# Minibinder design review: YxjI

The target was YxjI from Eubacteriales, possibly a single domain of the protein.

Target sequence: MIDESVINLTFGRRAEMRLFIKQRVFSCTDSYDVYDEGGEAKYFVKAEFFTLGHQIHVYDWRQREVGAIRQKLMTLMPQFEIEMNGMVLGEIQKKFTFFRPRYEVDFKEWHVEGDFLGWEYDVCDGRGPVVHITKEFMHWGDTYVLDFANPADELTGLLLVIAIDAANCTNGQ

Starting binder: SLPPITVDPATVKVQIRIRLVDPDSPEGKPYEVDLYFYNENGEQIAHRHFPKASEAEVEEIIEQMARQAREARQ

Predicted structure:
Amino acid sequence: MIDESVINLTFGRRAEMRLFIKQRVFSCTDSYDVYDEGGEAKYFVKAEFFTLGHQIHVYDWRQREVGAIRQKLMTLMPQFEIEMNGMVLGEIQKKFTFFRPRYEVDFKEWHVEGDFLGWEYDVCDGRGPVVHITKEFMHWGDTYVLDFANPADELTGLLLVIAIDAANCTNGQ
Amino acid sequence: SLPPITVDPATVKVQIRIRLVDPDSPEGKPYEVDLYFYNENGEQIAHRHFPKASEAEVEEIIEQMARQAREARQ
């Protein structure tokens, strides 16, 4: 029996809009801003850690909560519920394979593919990439660039990307 | 380390297939890797095959492809 892992990477893609995340520390205790292409802060992300789980709250520029990512308790692998504007959007779960983790998403028929360790991955639907994630190495710190194919997916895509990051911070402890 | 993997400029997608073919490899090379390169029309335009690879070599292949994908977006 031969197991197989498949990694798909896309080269070059037209972006309709971008968001930027600067993350100075990779611990799950940090807060950070999300910037637009003009350099203006558009969202504020605050991570809170409890003995029983990990919660992340996302606020817009008016400091209104527009999203939350909540770790589910009593799970073998990290699993997070995603809320958008007060309503449950769905869940994401990290799964191990023999070589790379996978992420299962249960909403919008979205799925995640690419190299998560290298920070080069896509969130896709049946038509192709919805948002592309890459990490740029700057002299002043690491920056995550989120390239959106459709501006309408901005908040949903941002919440999923934040949840993937949270799941990576919550490895099998 | 592996030599640079050449990527045709017409490439818009690479598929990396990794198989665990010899878990007890005495050389420490239990993996087989195939790379399939596709153009914008979904046509395969290249293929590379690594019949034996260590975990470190698989990581390097992925890193080279991710770096080239990143560079192509600039």
């Amino acid at each position: 029996m031969i197991d197989e892992s498949v990694i798909n990477l896309t080269f070059g893609r037209r972006a309709e809009m971008r968001l930027f995340i600067k993350q100075r520390v990779f611990s799950c205790t940090d807060s950070y801003d999300v910037y637009d292409e003009g350099g203006e802060a558009k969202y504020f992300v605050k991570a809170e850690f409890f003995t029983l789980g990990h919660q992340i709250h996302v606020y817009d520029w008016r400091q209104r909560e527009v999203g939350a990512i909540r770790q589910k308790l009593m799970t073998l692998m990290p699993q997070f519920e995603i809320e958008m504007n007060g309503m449950v959007l769905g869940e994401i779960q990290k799964k191990f394979t023999f070589f790379r983790p996978r992420y299962e998403v249960d909403f919008k028929e979205w799925h995640v593919e690419g190299d998560f360790l290298g920070w080069e991955y896509d969130v896709c639907d049946g038509r192709g990439p919805v948002v592309h994630i890459t990490k740029e190495f700057m002299h002043w710190g690491d920056t995550y660039v989120l390239d959106f194919a459709n501006p309408a997916d901005e908040l949903t895509g941002l919440l999923l990307v934040i949840a993937i990051d949270a799941a990576n911070c919550t490895n099998g402890q | 380390s592996l030599p640079p993997i050449t990527v045709d400029p017409a490439t818009v997608k690479v598929q990396i297939r990794i198989r665990l073919v010899d878990p007890d490899s005495p050389e420490g090379k239990p993996y087989e890797v195939d790379l399939y390169f596709y153009n914008e029309n979904g046509e395969q335009i290249a293929h590379r095959h690594f019949p034996k690879a260590s975990e470190a070599e698989v990581e390097e292949i992925i890193e080279q492809m991710a770096r080239q994908a990143r560079e192509a977006r600039q």

All structures and outcomes here were computed by a prediction model, not measured, and real binding may differ.

1. The first variant made the binder substitutions L20M and E59A. Leu20, on the first strand, touched target Phe98, while Glu59, on the helix, lay against target Phe99 and formed a salt bridge with target Arg100. The pair was predicted to be strongly deleterious. The binder shifted, Met20 only grazed target Ile2 and Asp3, and Ala59 had no steady partner. Both original residues may have helped hold the binder against that target loop.

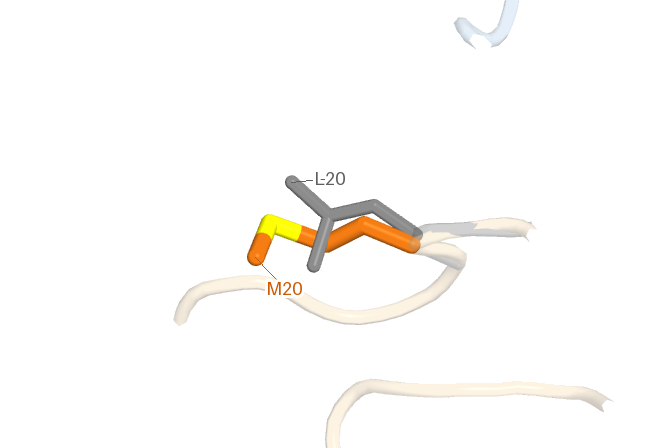
L20M is shown with the old binder laid onto the new pose, the old side chain gray and the new one orange; target residues, blue in close-ups, are too distant to be drawn here. Only one of the repeated predictions is pictured each time, with dashes for its possible hydrogen bonds; a bond that most other predictions lack is treated as absent in the text.

2. A66G and R70K changed the helix, where Ala66 touched target Glu120, and Arg70 formed a salt bridge with it and hydrogen-bonded to the backbone of target Gly118 and Lys135. This variant was expected to be a stronger binder and became the incumbent. Lys70 kept the salt bridge, Gly66 only brushed the target, and binder Arg73 met target Gly12 and no longer sat near target Arg13. Reduced charge repulsion may have helped, though neither substitution was tested alone.

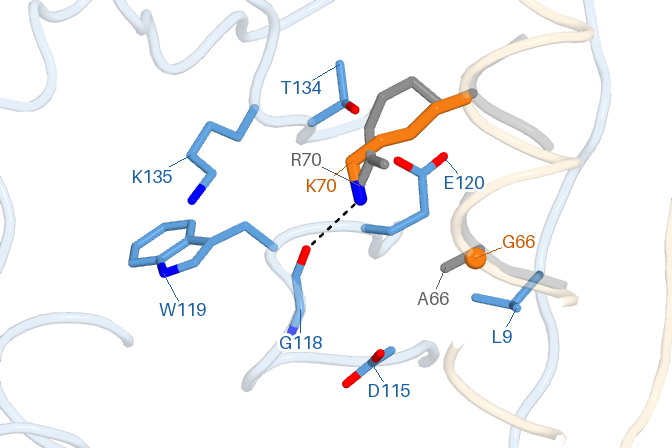
A66G and R70K are shown with target Leu9, Gly118, Glu120 and Lys135.

3. V7I and K13I replaced Val7, a loop residue against target Phe11, and Lys13, a strand residue beside target Asn8. By the model, the result was far less likely to bind than the incumbent. It could not be placed reliably on the target. Isoleucine may be a poor neighbour for the polar asparagine, but the earlier contacts did not explain so large an effect.

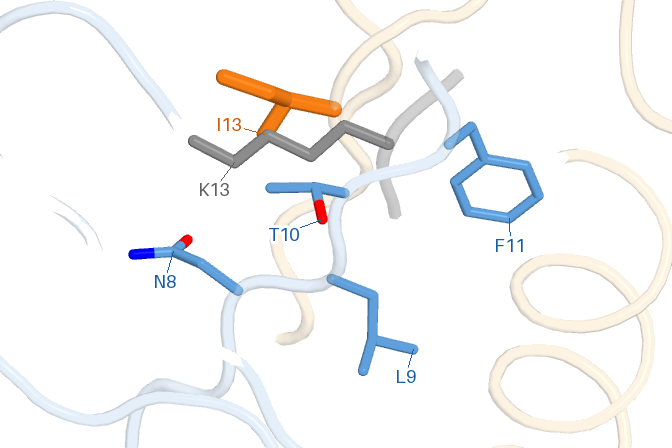
K13I is shown with target Asn8, Leu9, Thr10 and Phe11.

4. A69M was combined with K70R. Ala69 had touched target Phe11 and Glu120, and Lys70 had paired with that glutamate. A much weaker binder was predicted. Met69 reached additionally to target Leu9, Thr10 and His132, and Arg70 kept the salt bridge, but binder Val7 left target Phe11 and binder Leu20 lost its backbone hydrogen bond to target Asp3. Methionine probably added bulk at a partly polar site without satisfying its polar groups.

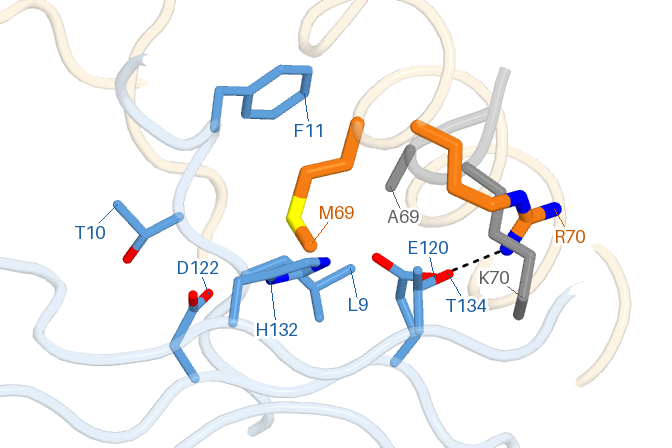
A69M and K70R are shown with target Leu9, Thr10, Phe11, Glu120 and His132.

5. K13Q and R17E altered the first strand, where Lys13 touched target Asn8, and Arg17 lay over target Val6 and formed a salt bridge with target Glu4. Together they were predicted to be highly deleterious. The model found no dependable binding position. A plausible cause was the charge reversal at position 17, which would turn attraction to the glutamate into repulsion.

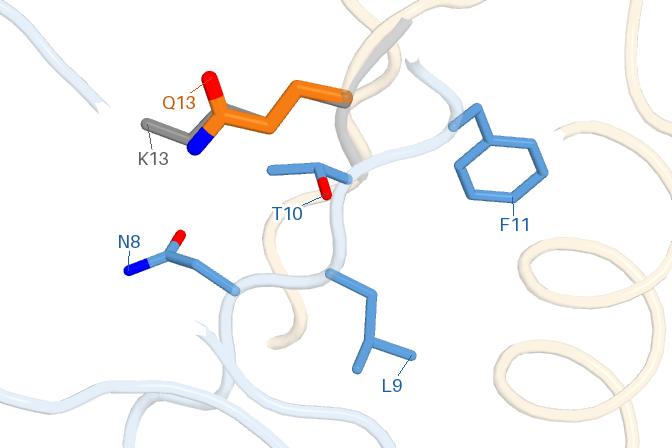
K13Q is shown near target Asn8 through Phe11, with the variant laid onto the earlier design's pose.

6. V12A and R19P lay toward opposite ends of that strand. Val12 made a backbone hydrogen bond with target Phe11, and Arg19 rested against target Glu4 in a salt bridge. The variant was expected to bind far more weakly. Its placement was uncertain. Proline was the likelier culprit, since it removes the charge, lacks a backbone NH and fits poorly in a β-strand.

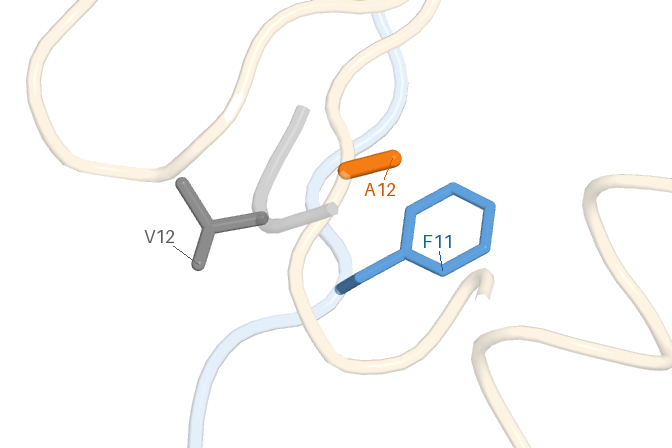
V12A is shown beside target Phe11, with the variant laid onto the earlier design's pose.

7. V14A and M65Q involved target Leu9 and Phe11. Binder Val14 contacted both and paired with the leucine's backbone, while binder Met65 only skimmed them. The model made binding much less likely. No trustworthy complex emerged. Shrinking the valine and making the methionine polar probably stripped hydrophobic cover from this patch, and alanine also favors a strand less than valine does.

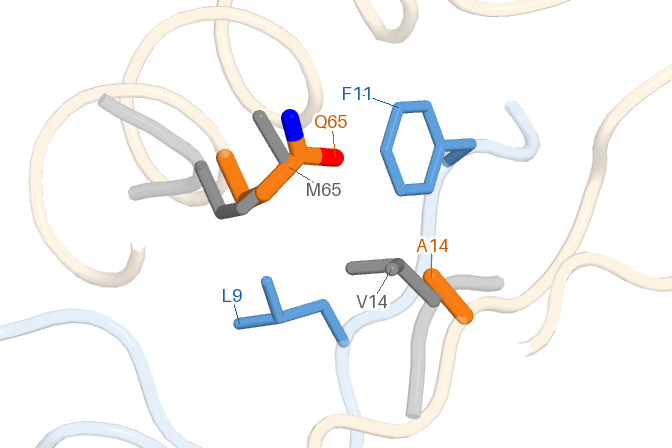
V14A and M65Q are shown with target Leu9 and Phe11.

8. Y31E and A69T replaced Tyr31, which reached target Phe99 from the second strand, and Ala69, next to target Phe11 and Glu120. The predicted effect was severely deleterious. The binder had no well-defined position. Glutamate would suit an aromatic partner poorly, and β-branched threonine is unfavorable in a helix, so either could have been responsible.

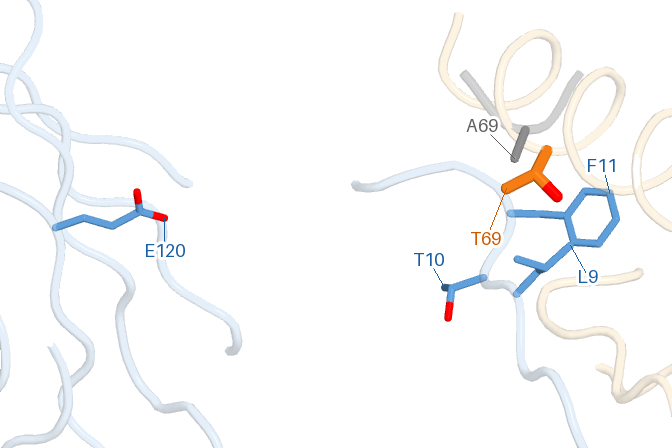
A69T is shown with target Leu9, Thr10, Phe11 and Glu120.

9. K13E and I16V changed Lys13, alongside target Asn8, and Ile16, which met target Ile7 through both backbone and side chain. This was expected to be a much weaker binder. Glu13 found a salt bridge with target Arg14, while Val16 kept only the backbone bond. Binder Val14 also lost its packing against target Leu9, as did binder Ile18 against target Phe99. The new polar contacts apparently could not replace the lost hydrophobic ones.

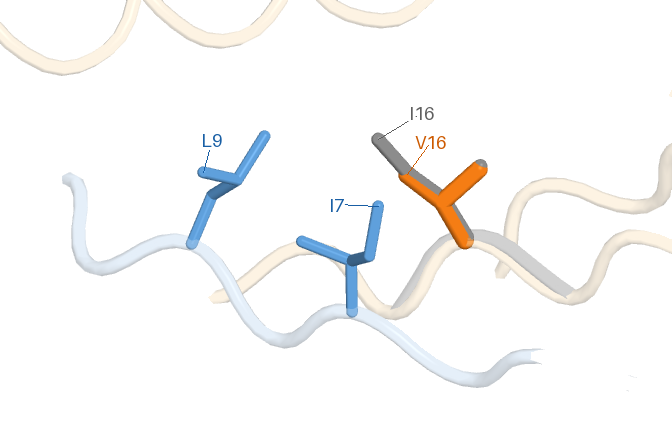
I16V is shown with target Ile7 and Leu9, with the old binder laid onto the new pose.

10. V7H and R73D were both loop substitutions. Val7 touched target Phe11, while Arg73 lay against target Gly12, hydrogen-bonded to target Thr10 and His132, and formed a salt bridge with target Asp147. Binding became far less likely, by the model. His7 still met the phenylalanine, but Asp73 kept only the glycine contact, and binder Glu59 and Ile62 came away from target Phe99. Placing an acid near the target's aspartate may have unsettled the helix.

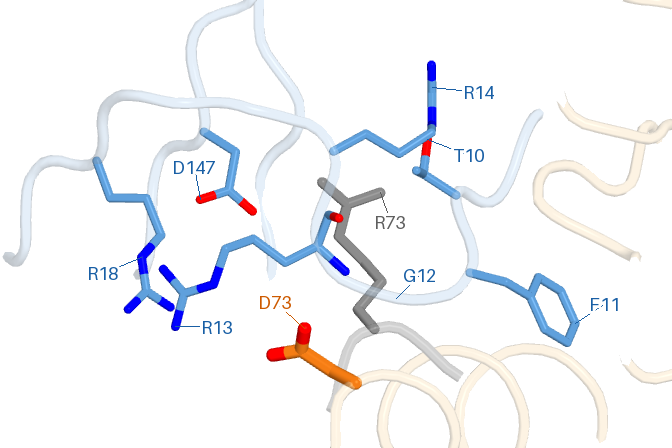
R73D is shown with target Thr10, Gly12, Arg13, Arg18 and Asp147.

11. V12S and I16L replaced Val12, backbone-bonded to target Phe11, and Ile16, backbone-bonded to target Ile7 and nestled against it. The pair was predicted to be about neutral, and the incumbent stayed. Both backbone bonds survived and Leu16 retained the packing, although binder Arg73 lost its hydrogen bond to target Thr10. Position 12 seemed to work mainly through its backbone, while leucine supplied bulk at 16 that valine had lacked.

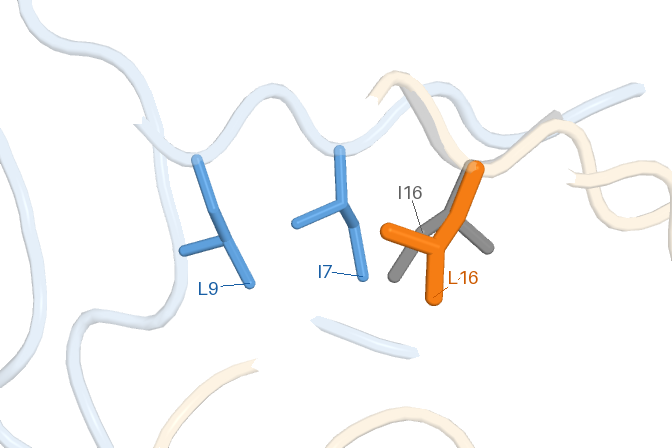
I16L is shown with target Ile7 and Leu9.

12. I18R and Y31R changed residues that both leaned on target Phe99, with Ile18 also pairing with the backbone of target Ser5. A far weaker binder was expected. The model could not settle on a docked arrangement. Neighbouring arginines probably made a poor hydrophobic seat for the phenylalanine and may have been repelled by target Arg100.

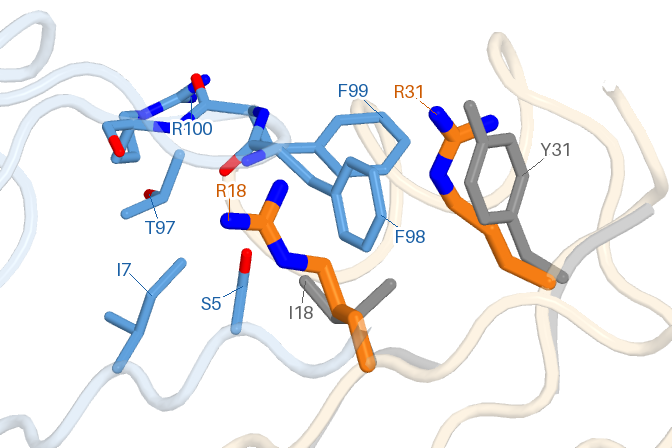
I18R and Y31R are shown with target Ser5, Phe98, Phe99 and Arg100, with the variant laid onto the earlier design's pose.

13. T11V and A69D replaced Thr11, in marginal contact with target Phe11, and Ala69, against target Phe11 and Glu120. The combination was predicted to be strongly deleterious. No reliable binding mode remained. Aspartate would sit beside the target's glutamate, making charge repulsion a reasonable explanation, though it was not tested alone.

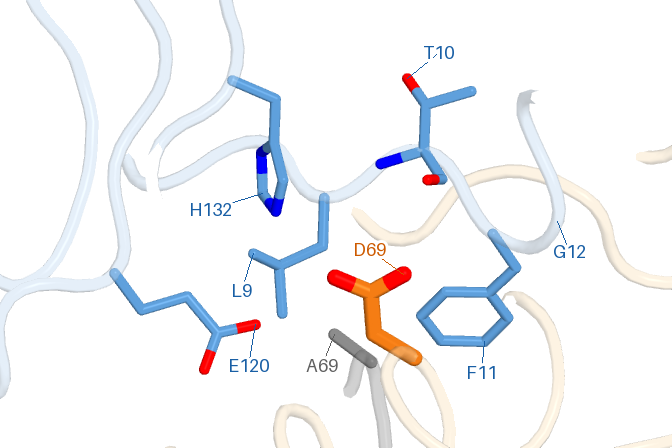
A69D is shown with target Leu9, Phe11, Glu120 and His132.

14. I18Y was paired with R73L. Ile18 had contacted target Ser5 and Phe99, and Arg73 had engaged target Thr10, Gly12, His132 and Asp147. By the model, this variant was much less likely to bind. The binder moved, with Tyr18 keeping its backbone bond to the serine but leaving the phenylalanine. Leu73 touched target Thr10 and Phe11 without the arginine's polar bonds. Losses at both ends of the interface probably contributed.

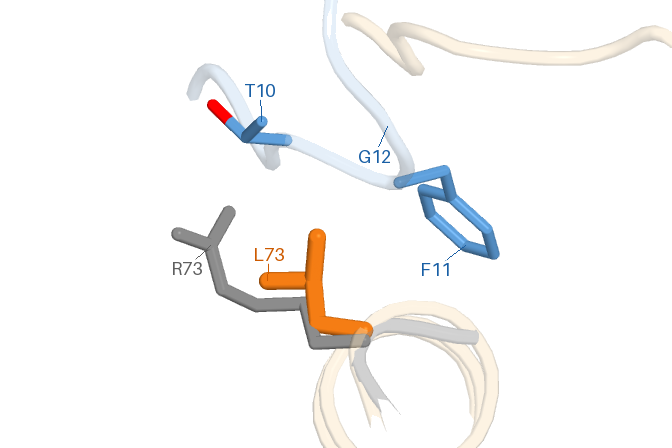
R73L is shown with target Thr10, Phe11 and Gly12, with the old binder laid onto the new pose.

15. A69R and K70R replaced Ala69, against target Phe11 and Glu120, and Lys70, salt-bridged to that glutamate. They were predicted to be strongly beneficial, and the variant became the incumbent. Arg69 lay along target Leu9 and Phe11, formed salt bridges with target Glu120 and Asp122, and hydrogen-bonded to target His132 and the backbone of target Thr10, Tyr121 and Ile133. Arg70 kept its salt bridge and reached target Lys135 and Phe137. Binder Arg73 gained a salt bridge with target Glu136, despite approaching the like charge of target Arg18. Variant 4 differed only in having methionine at 69, so arginine there accounted for the gap between them, probably because its charged tip satisfied the surrounding acids and carbonyls.

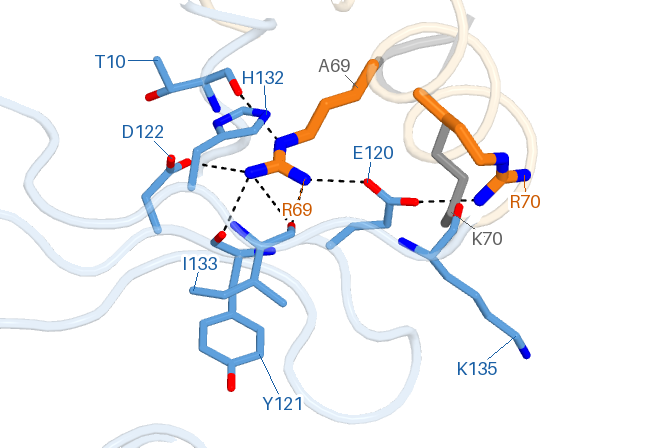
A69R and K70R are shown with target Thr10, Glu120, Tyr121, Asp122, His132, Ile133 and Lys135.

Variant 15 was the best design overall, with a confidently modelled interface and much stronger predicted binding than the start. It carried A66G and A69R, position 70 having returned to its original arginine.

Final binder: SLPPITVDPATVKVQIRIRLVDPDSPEGKPYEVDLYFYNENGEQIAHRHFPKASEAEVEEIIEQMGRQRREARQ

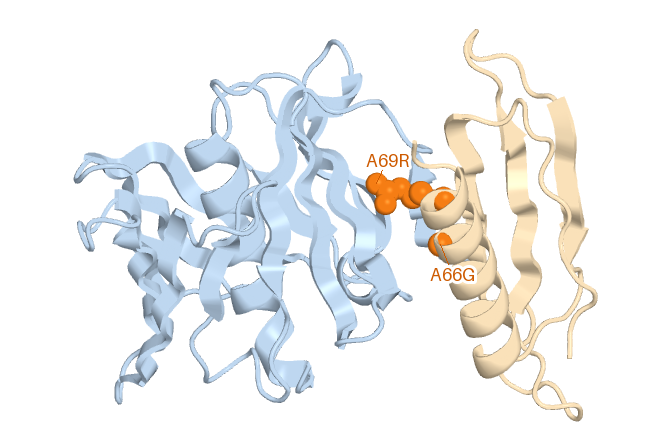
The final complex is shown with the target pale blue, the binder pale orange and the side chains that differ from the start as orange spheres.

The predictions favored a binder strand that paired its backbone at positions 12, 14, 16 and 18 with target Phe11, Leu9, Ile7 and Ser5. They preferred aliphatic side chains at most of these: valine at 14, isoleucine or leucine at 16 and isoleucine at 18, while 12 tolerated serine. Binder Arg17 and Arg19 complemented target Glu4. Binder Ile18, Tyr31, Val58 and Ile62 gave target Phe99 a hydrophobic seat, with binder Glu59 matching target Arg100. At the helix end, the model favored arginines at 69, 70 and 73, facing target Glu120, Asp122, Glu136 and Asp147.

Because substitutions came in pairs, individual warnings remained inferences. The predictions argued against proline in the binder's pairing strand, smaller side chains at 14 or 16, charges at 18 or 31, acids at 17, 69 or 73, methionine or threonine at 69, and replacing binder Lys13 or Arg73.